The binder covered a largely helical surface of a sigma-70-like protein from Pseudonocardia, where a patch of leucines and aromatic rings lay beside a polar stretch rich in acidic side chains. The binder was a 124-residue nanobody (VHH). All structures were computed, and the effect of each mutation was inferred from those predictions rather than measured.

Target sequence: MVPGARELAGLLRGIRGGDLDALRRLYDATGALVFGTLFTALQDQDRATEATERCFLWLWRTAPSVDSGHPCALTFLLRAVRRELADPPPEP

Starting nanobody: EVQLLESGGGLVQPGGSLRLSCAASGFIFFISSMSWVRQAPGKGPEWVSGITGFLKRTYYARSVEGRFTISRDNSKNTLYLQMNSLRAEDTAVYYCAKSYYDASSGRWVIFDHRGQGTLVTVSS

Here is the predicted structure of the unmutated complex.
């Protein structure tokens, strides 16, 4: 179940402050959604798994440097998904 | 700083079992893919098994499939390898490693960080 907007904002604040437990909670709550979106586009389970992991690492790295009032962690995750789909790894 | 500490090795007879552990720190364990790699005396390193961070998907070298089971406990930052039906050719120093699965090449990429390893000796 995806958390509501208030909970997502709290998780993002924790992530911005370096709280790994906040990242873990976000990962547990939204990982299946992120994976499903990537799998639908990539049609490859291993690629979608790798891309999912990269999305959460990107969020972790990027969230502290965003100083404007972005509303929630889900918005960041959707940006990460769009970035992965715009520049996917080469196919074999 | 990435730190990996392997334990649980020892001397065991053929057909026996051992469970290896790897305590990890210095990186985000729960989203990182991990592998076990072994190195027999006088040989190069050999990838044994891997597990992804997401969905905990597991992968095995053909030489160990059906006998070894990789698992992880993200709450304890610990990686495990259950080794059953051990054979003399399983004798090696076992290392855990941070890794990822490269879908474009079909291969696991192993990062250079590793601990001292844990010795497994299978001998009658």
């Amino acid at each position: 179940m995806v958390p509501g907007a208030r909970e997502l904002a709290g998780l993002l604040r924790g992530i911005r402050g370096g709280d790994l437990d906040a990242l873990r909670r976000l990962y547990d709550a939204t990982g299946a959604l992120v994976f499903g979106t990537l799998f639908t586009a990539l049609q490859d389970q291993d690629r979608a798994t790798e891309a999912t992991e990269r999305c959460f690492l990107w969020l972790w790295r990027t969230a502290p440097s965003v100083d404007s009032g972005h509303p929630c962690a889900l918005t960041f995750l959707l940006r990460a998904v769009r970035r992965e789909l715009a520049d996917p790894p080469p196919e074999p | 700083e990435v730190q990996l500490l392997e334990s649980g090795g020892g001397l065991v007879q053929p057909g026996g079992s051992l469970r290896l552990s790897c305590a990890a720190s210095g990186f985000i364990f729960f989203i990182s893919s991990m592998s076990w790699v072994r190195q027999a005396p006088g040989k190069g390193p050999e990838w044994v098994s891997g597990i992804t961070g997401f969905l905990k998907r597991t992968y095995y070298a053909r030489s160990v499939e059906g006998r070894f089971t990789i698992s992880r406990d993200n709450s304890k930052n610990t990686l495990y390898l259950q080794m059953n039906s051990l054979r003399a050719e399983d004798t090696a120093v076992y290392y855990c490693a941070k890794s990822y699965y490269d879908a474009s090449s079909g291969r696991w990429v192993i990062f250079d960080h590793r601990g001292q390893g844990t010795l497994v000796t299978v001998s009658s």

Numbering is sequential along each chain, with no antibody scheme applied, and residues belong to the binder unless marked as the target's. In the starting design, the first lead, CDR1 lay on target L20, L23, R24, Y27, L57 and W60. CDR2 spanned from target Y27 and F35 to target D46 and E53, and CDR3 met target D46, R47 and E50.

In round 1, F30E/F54Y/R57S, placed in the starting design, shifted predicted binding unfavorably. F30 had rested on target L23, R24 and Y27, F54 on target Y27, G31, F35 and T52, and R57 had formed a salt bridge with target D46. The variant could not be placed reliably, and no single mutation could be blamed.

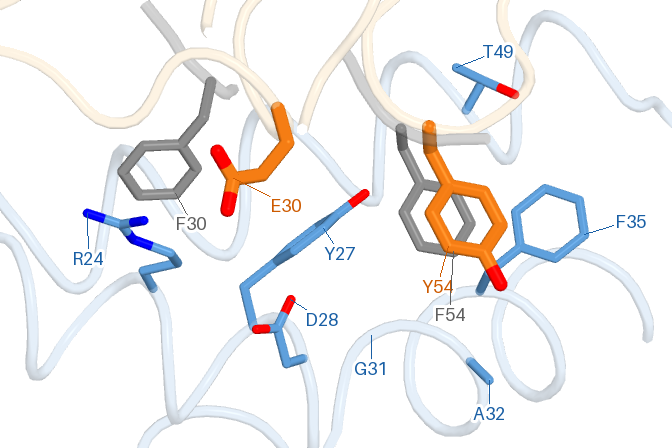
F54Y and F30E (old side chains gray, new orange) with target R24, Y27, F35 and neighbors (blue). Each close-up shows one of several predicted models, with close polar atoms joined by dashes; the discussion ignores those that don't recur across predictions.

Round 2 changed the binder by F30E/F54S/D102Y, and predicted binding was impaired. No dependable pose emerged. D102 had only grazed target E50, so removing both phenylalanines from around target Y27 seemed the likelier cause.

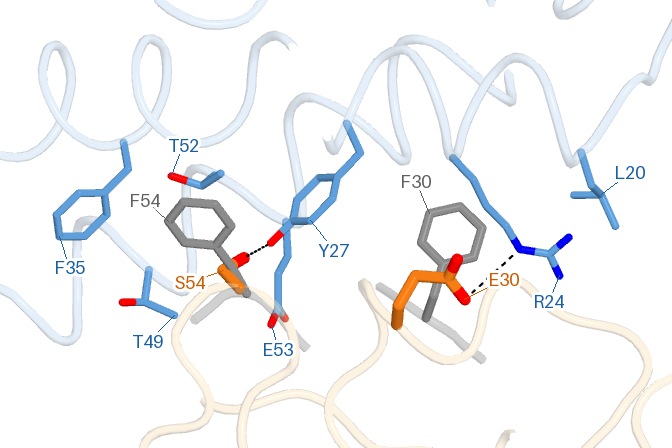
F54S and F30E with target R24, Y27, F35 and E53.

For modelled binding, F54G/K56G/A103G in round 3 was harmful. K56 had lacked a steady partner, but glycine removed the F54 ring and the A103 methyl group near target R47. Lost packing or floppier loops could have been responsible, though the variant's position was uncertain.

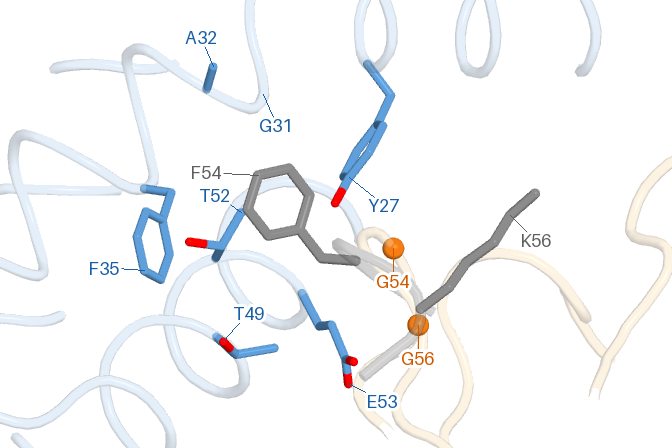
F54G and K56G with target Y27, G31, F35 and T52.

Introducing I28P in round 4 gave a large improvement in predicted binding. In CDR1, proline occupied the same hydrophobic patch as isoleucine, formed by target L20, L23 and W60. L55 gained contact with target Q45, while G53 and F54 lost backbone hydrogen bonds to target Y27. These contacts did not explain the gain, but proline's restricted backbone may have held the loop in a suitable shape. This variant became the current lead.

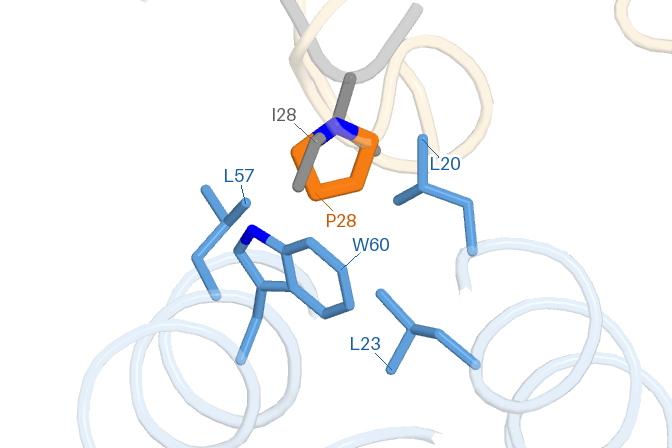
I28P with target L20, L23, L57 and W60.

In round 5, G53M/R57E/Y101T, placed in the current lead, shifted predicted binding sharply for the worse. The G53 backbone had bonded to target E53, R57 had touched target Q45, and Y101 had lain against target D46. No reliable pose remained. Crowding at position 53 and a new carboxylate near an acidic surface were plausible causes.

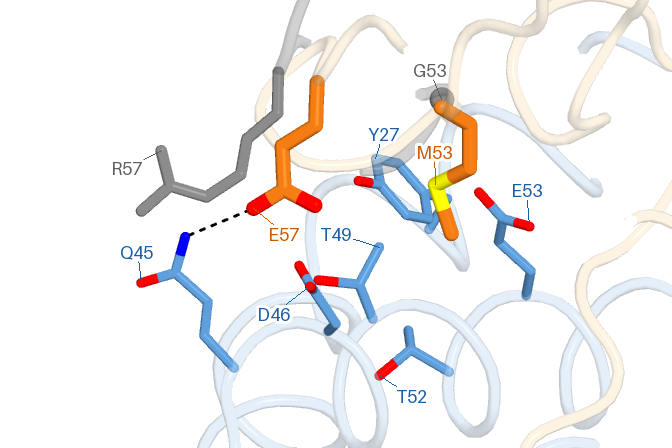
G53M and R57E with target Y27, Q45, D46 and E53.

The binder was changed by S33H/T52N/Y101H in round 6, and weaker computed binding followed. H33 traded serine's hydrogen bond to target E53 for a backbone one and pressed against target E50 and E53. N52 stayed on target T49, while H101 left target D46 to bond with target E50. Histidine may have been too bulky at position 33, but this was not tested alone.

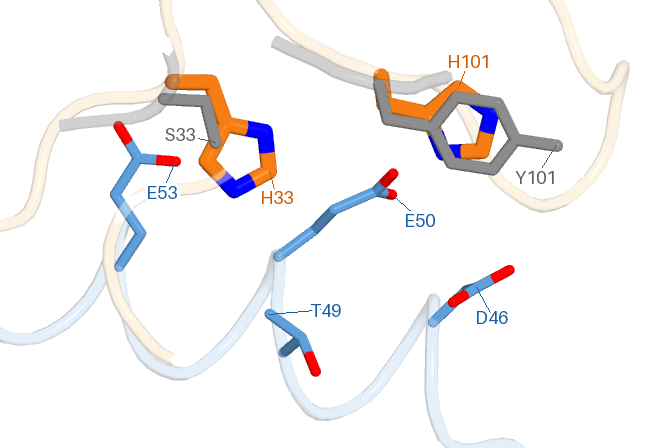
S33H and Y101H with target D46, T49, E50 and E53.

For predicted binding, Y100R/D102Y/S104N in round 7 was beneficial. D102 had held a negative charge close to target E50, whereas Y102 lay against target E91 and P92. S105 gained a hydrogen bond to target E91, and V109 reached target P92. R100 and N104 made only glancing contacts. Relief of repulsion and a wider CDR3 footprint probably helped, although the mutations were not separated. All three were carried forward.

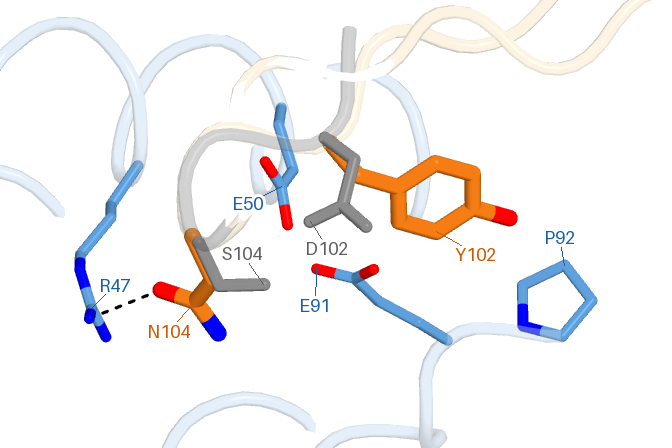
D102Y and S104N with target R47, E50, E91 and P92.

Introducing G53R/L55S/N104R in round 8 brought a decline in modelled binding. R53 bonded to target Y27, but F54 lost its packing against target Y27, G31 and F35. S55 gave up leucine's contacts with target F35 and Q45, and R104 touched target E91 while approaching the like charge of target R47. The new contacts apparently did not repay the lost hydrophobic packing.

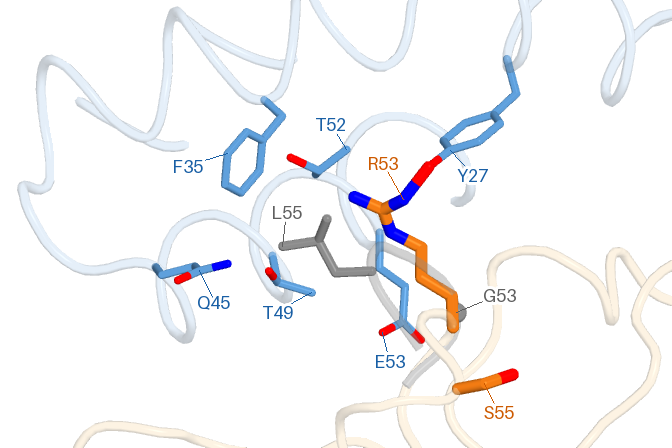
G53R and L55S with target Y27, F35, Q45 and E53.

In round 9, I31K/F54R/S105N moved the current lead's predicted binding very unfavorably. I31 had nestled against target Y27, F56 and L57, F54 against target Y27 and F35, and S105 had bonded to target E91. The variant had no trustworthy pose, perhaps because charged groups are costly to bury in such nonpolar sites.

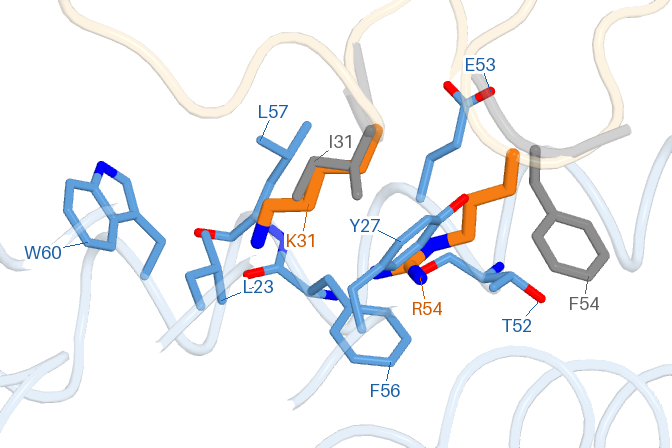
F54R and I31K, laid onto the earlier design's pose, with target Y27, E53, F56 and L57.

Round 10 changed the binder by I31G, and predicted binding was severely impaired. Glycine abandoned target Y27, F56 and L57 and only brushed target E53. G53 and F54 also lost their backbone bonds to target E53, although S33 gained one. The isoleucine thus appeared both to fill a hydrophobic site and to help seat CDR2.

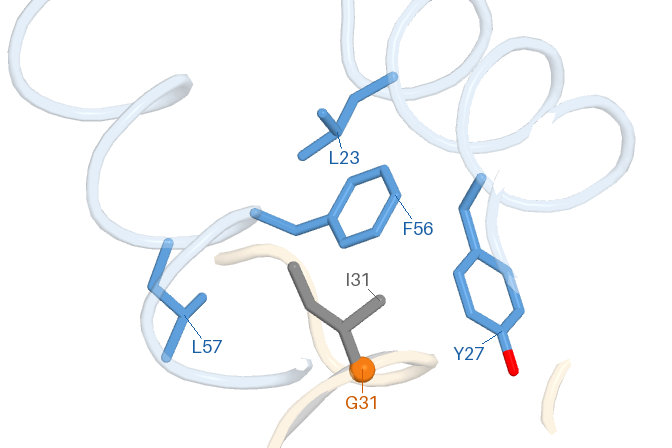
I31G with target L23, Y27, F56 and L57.

For computed binding, I31L in round 11 was harmful. Leucine kept isoleucine's partners and added target L23, while framework N74 lost a backbone hydrogen bond to target R24. The local contacts offered no clear explanation, though isoleucine's beta-branched shape may have fitted better.

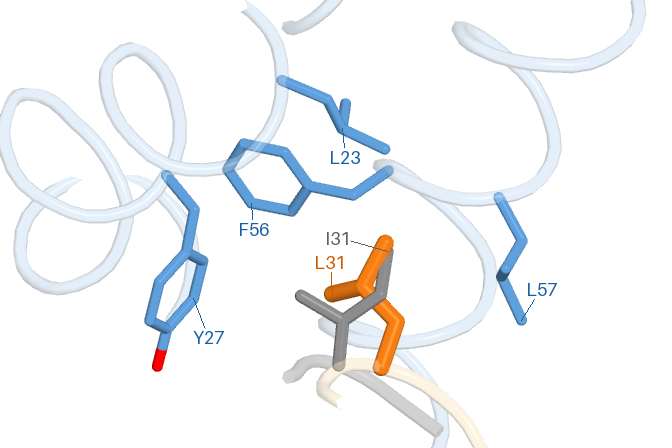
I31L with target L23, Y27, F56 and L57.

Introducing A103R in round 12 produced a decline in predicted binding. Alanine had sat against target D46 and R47, with a backbone hydrogen bond to target E50. Arginine bonded instead to target Q45 and D46, and Y101 came away from target D46. The long side chain probably displaced a loop that alanine had let lie close.

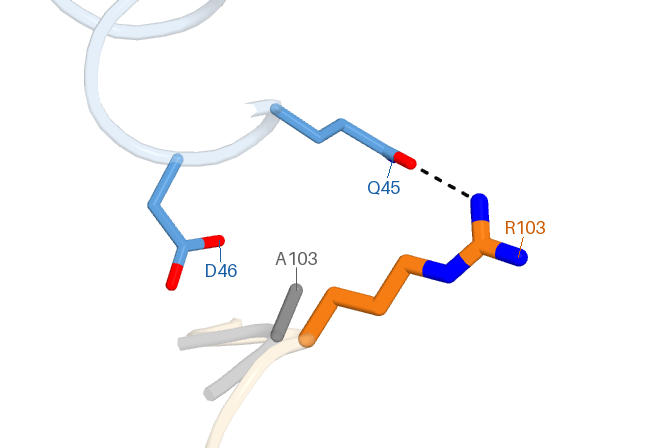
A103R, with the old binder laid onto the new pose, beside target Q45 and D46.

In round 13, N104I, placed in the current lead, left predicted binding about where it was. Asparagine had skimmed target R47 and E91, and isoleucine settled against target R47, suggesting that packing here mattered little. N104 was kept.

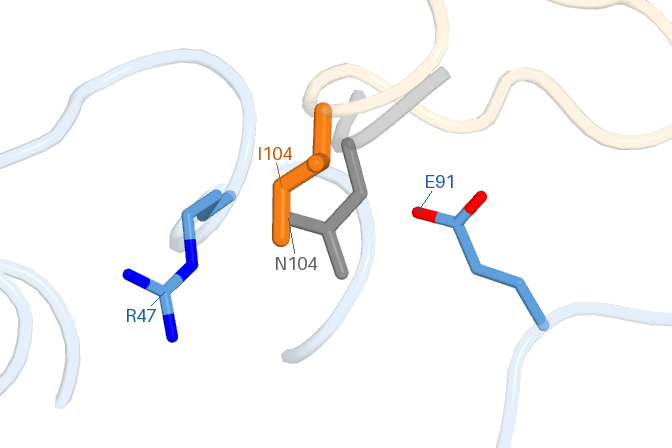
N104I with target R47 and E91.

The binder was changed by F54H in round 14, and modelled binding was enhanced. Histidine retained packing with target Y27, F35, T49 and T52 and the backbone bond to target E53, and added a hydrogen bond to target Y27. Its contact with target G31 lapsed, as did that of I31 with target F56. A compact ring able to hydrogen-bond seemed to suit this border between nonpolar and polar surface. The variant became the current lead.

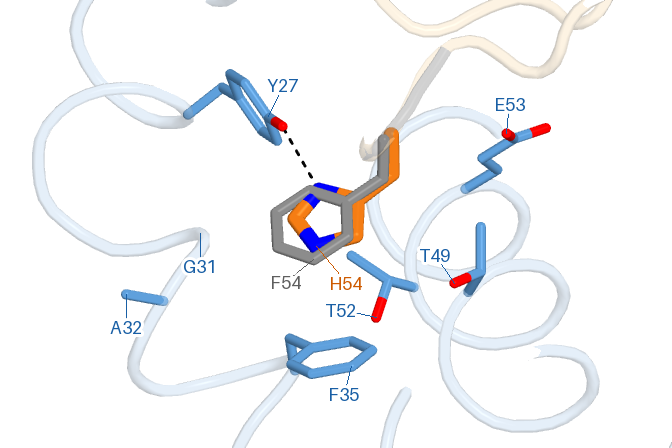
F54H with target Y27, F35, T49, T52 and E53.

For predicted binding, the reversion P28I in round 15 was very harmful. Proline had touched target L20, L23, L57 and W60, whereas isoleucine reached only target L20. S33 and H54 lost hydrogen bonds to target E53, and binder T52 left target T49, consistent with proline positioning more than its own side chain.

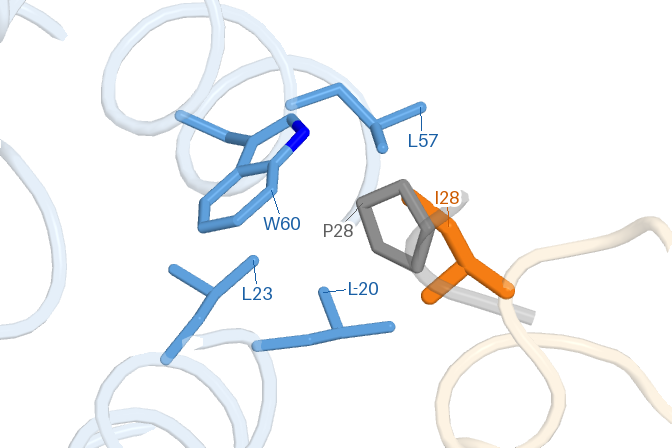
P28I with target L20, L23, L57 and W60.

Introducing S105D in round 16 led to a decline in computed binding. Serine's hydrogen bond to target E91 vanished, and aspartate found no stable partner. The R107 salt bridge to target E91 and the Y102 contact with target P92 also disappeared, probably because the new carboxylate repelled the target's glutamate.

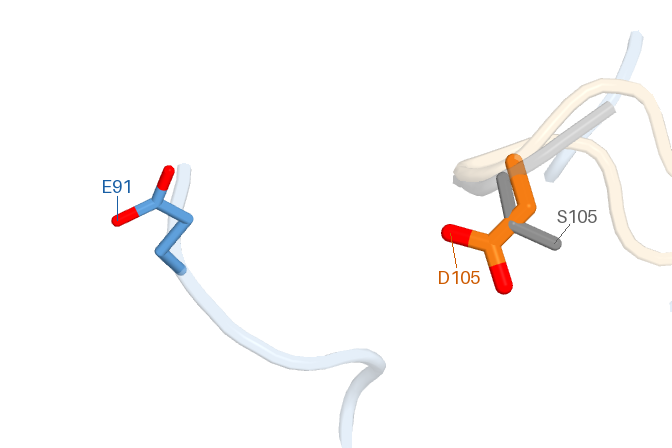
S105D with target E91.

In round 17, R57N left the current lead's predicted binding essentially unchanged. The salt bridge to target D46 gave way to faint contacts with target Q45, D46 and T49. That ion pair apparently contributed little, as is common where water competes for the charges. R57 was retained.

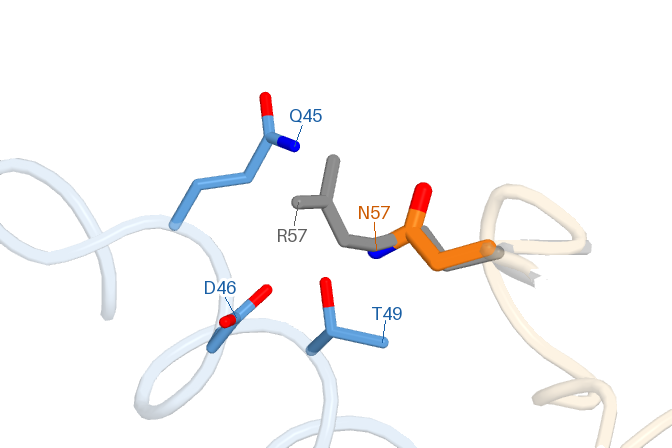
R57N with target Q45, D46 and T49.

Round 18 changed the binder by P28I/R100Y/N104S, and a large impairment of predicted binding followed. I28 kept target L20, L23 and W60 but lost target L57. Y100 replaced a like-charge approach to target R54 with hydrogen bonds to target E50 and R54, and S104 grazed target R47. S33 lost its bond to target E53, while Y102 and R107 released target E91. Given round 15, removing the proline could have sufficed to explain the result.

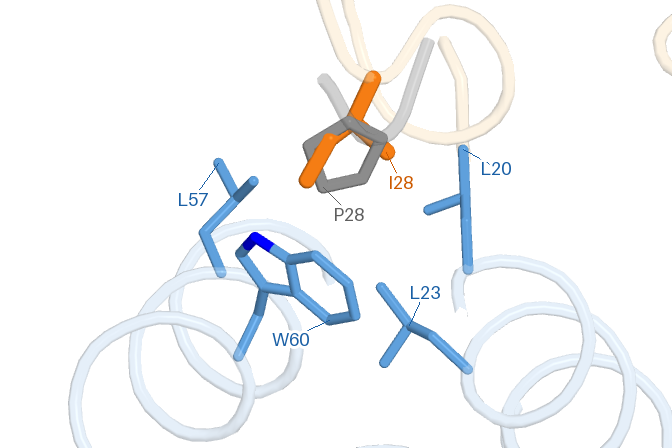
P28I with target L20, L23, L57 and W60.

For modelled binding, T52K in round 19 was detrimental. Lysine preserved threonine's contact with target T49 and added a salt bridge to target D46 and a hydrogen bond to its backbone. These gains did not explain the outcome, although the loss of the R107 salt bridge to target E91 may have contributed.

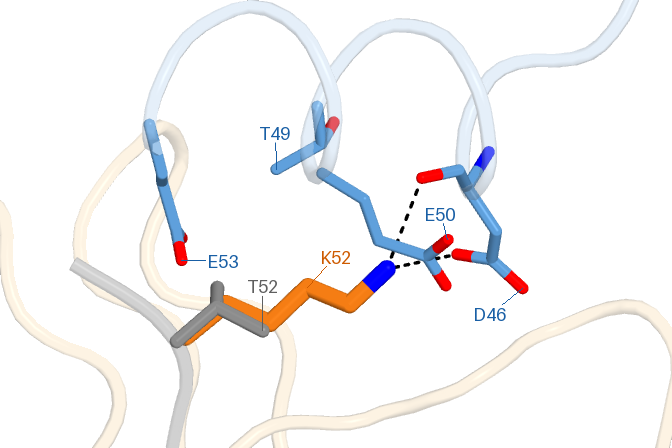
Binder T52K with target D46, T49, E50 and E53.

The best design overall was the lead from round 14, carrying I28P/F54H/Y100R/D102Y/S104N. Its interface was modelled with confidence, and its predicted binding was far better than that of the starting nanobody.

Final sequence: EVQLLESGGGLVQPGGSLRLSCAASGFPFFISSMSWVRQAPGKGPEWVSGITGHLKRTYYARSVEGRFTISRDNSKNTLYLQMNSLRAEDTAVYYCAKSRYYANSGRWVIFDHRGQGTLVTVSS

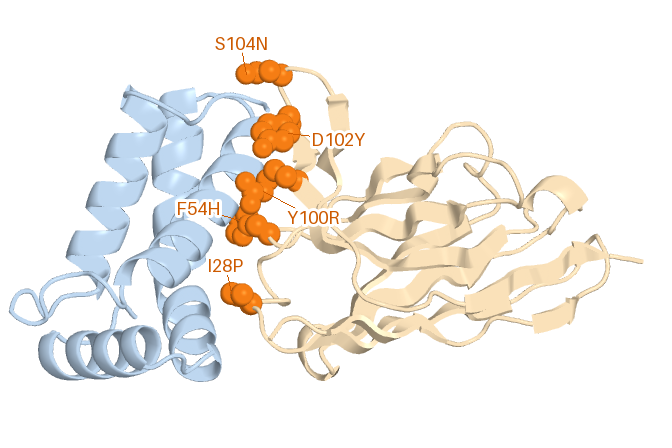
The final complex, with the target pale blue, the binder pale orange and side chains that differ from the start as orange spheres.

The predictions favored a binder anchored through CDR1 on the hydrophobic patch of target L20, L23, Y27, L57 and W60. Proline at position 28 and isoleucine at 31 had the clearest support, and even leucine fell short at 31. At position 54, histidine was preferred to phenylalanine, combining ring packing with a hydrogen bond to target Y27. F30, S33, G53 and L55 also lined the interface, but were changed only alongside other residues.

On the polar side, the predictions favored compact, neutral residues, with threonine at 52 and alanine at 103 preferred to long cationic side chains despite the nearby acids. They also favored a CDR3 that reached target E91 and P92, with a neutral hydrogen-bond donor at 105 and, as part of a joint change, tyrosine in place of aspartate at 102. Positions 57 and 104 tolerated the single mutations tried. The models argued against removing the proline, emptying the site at position 31, placing an acid beside target E91, or judging a mutation only by its new local contacts.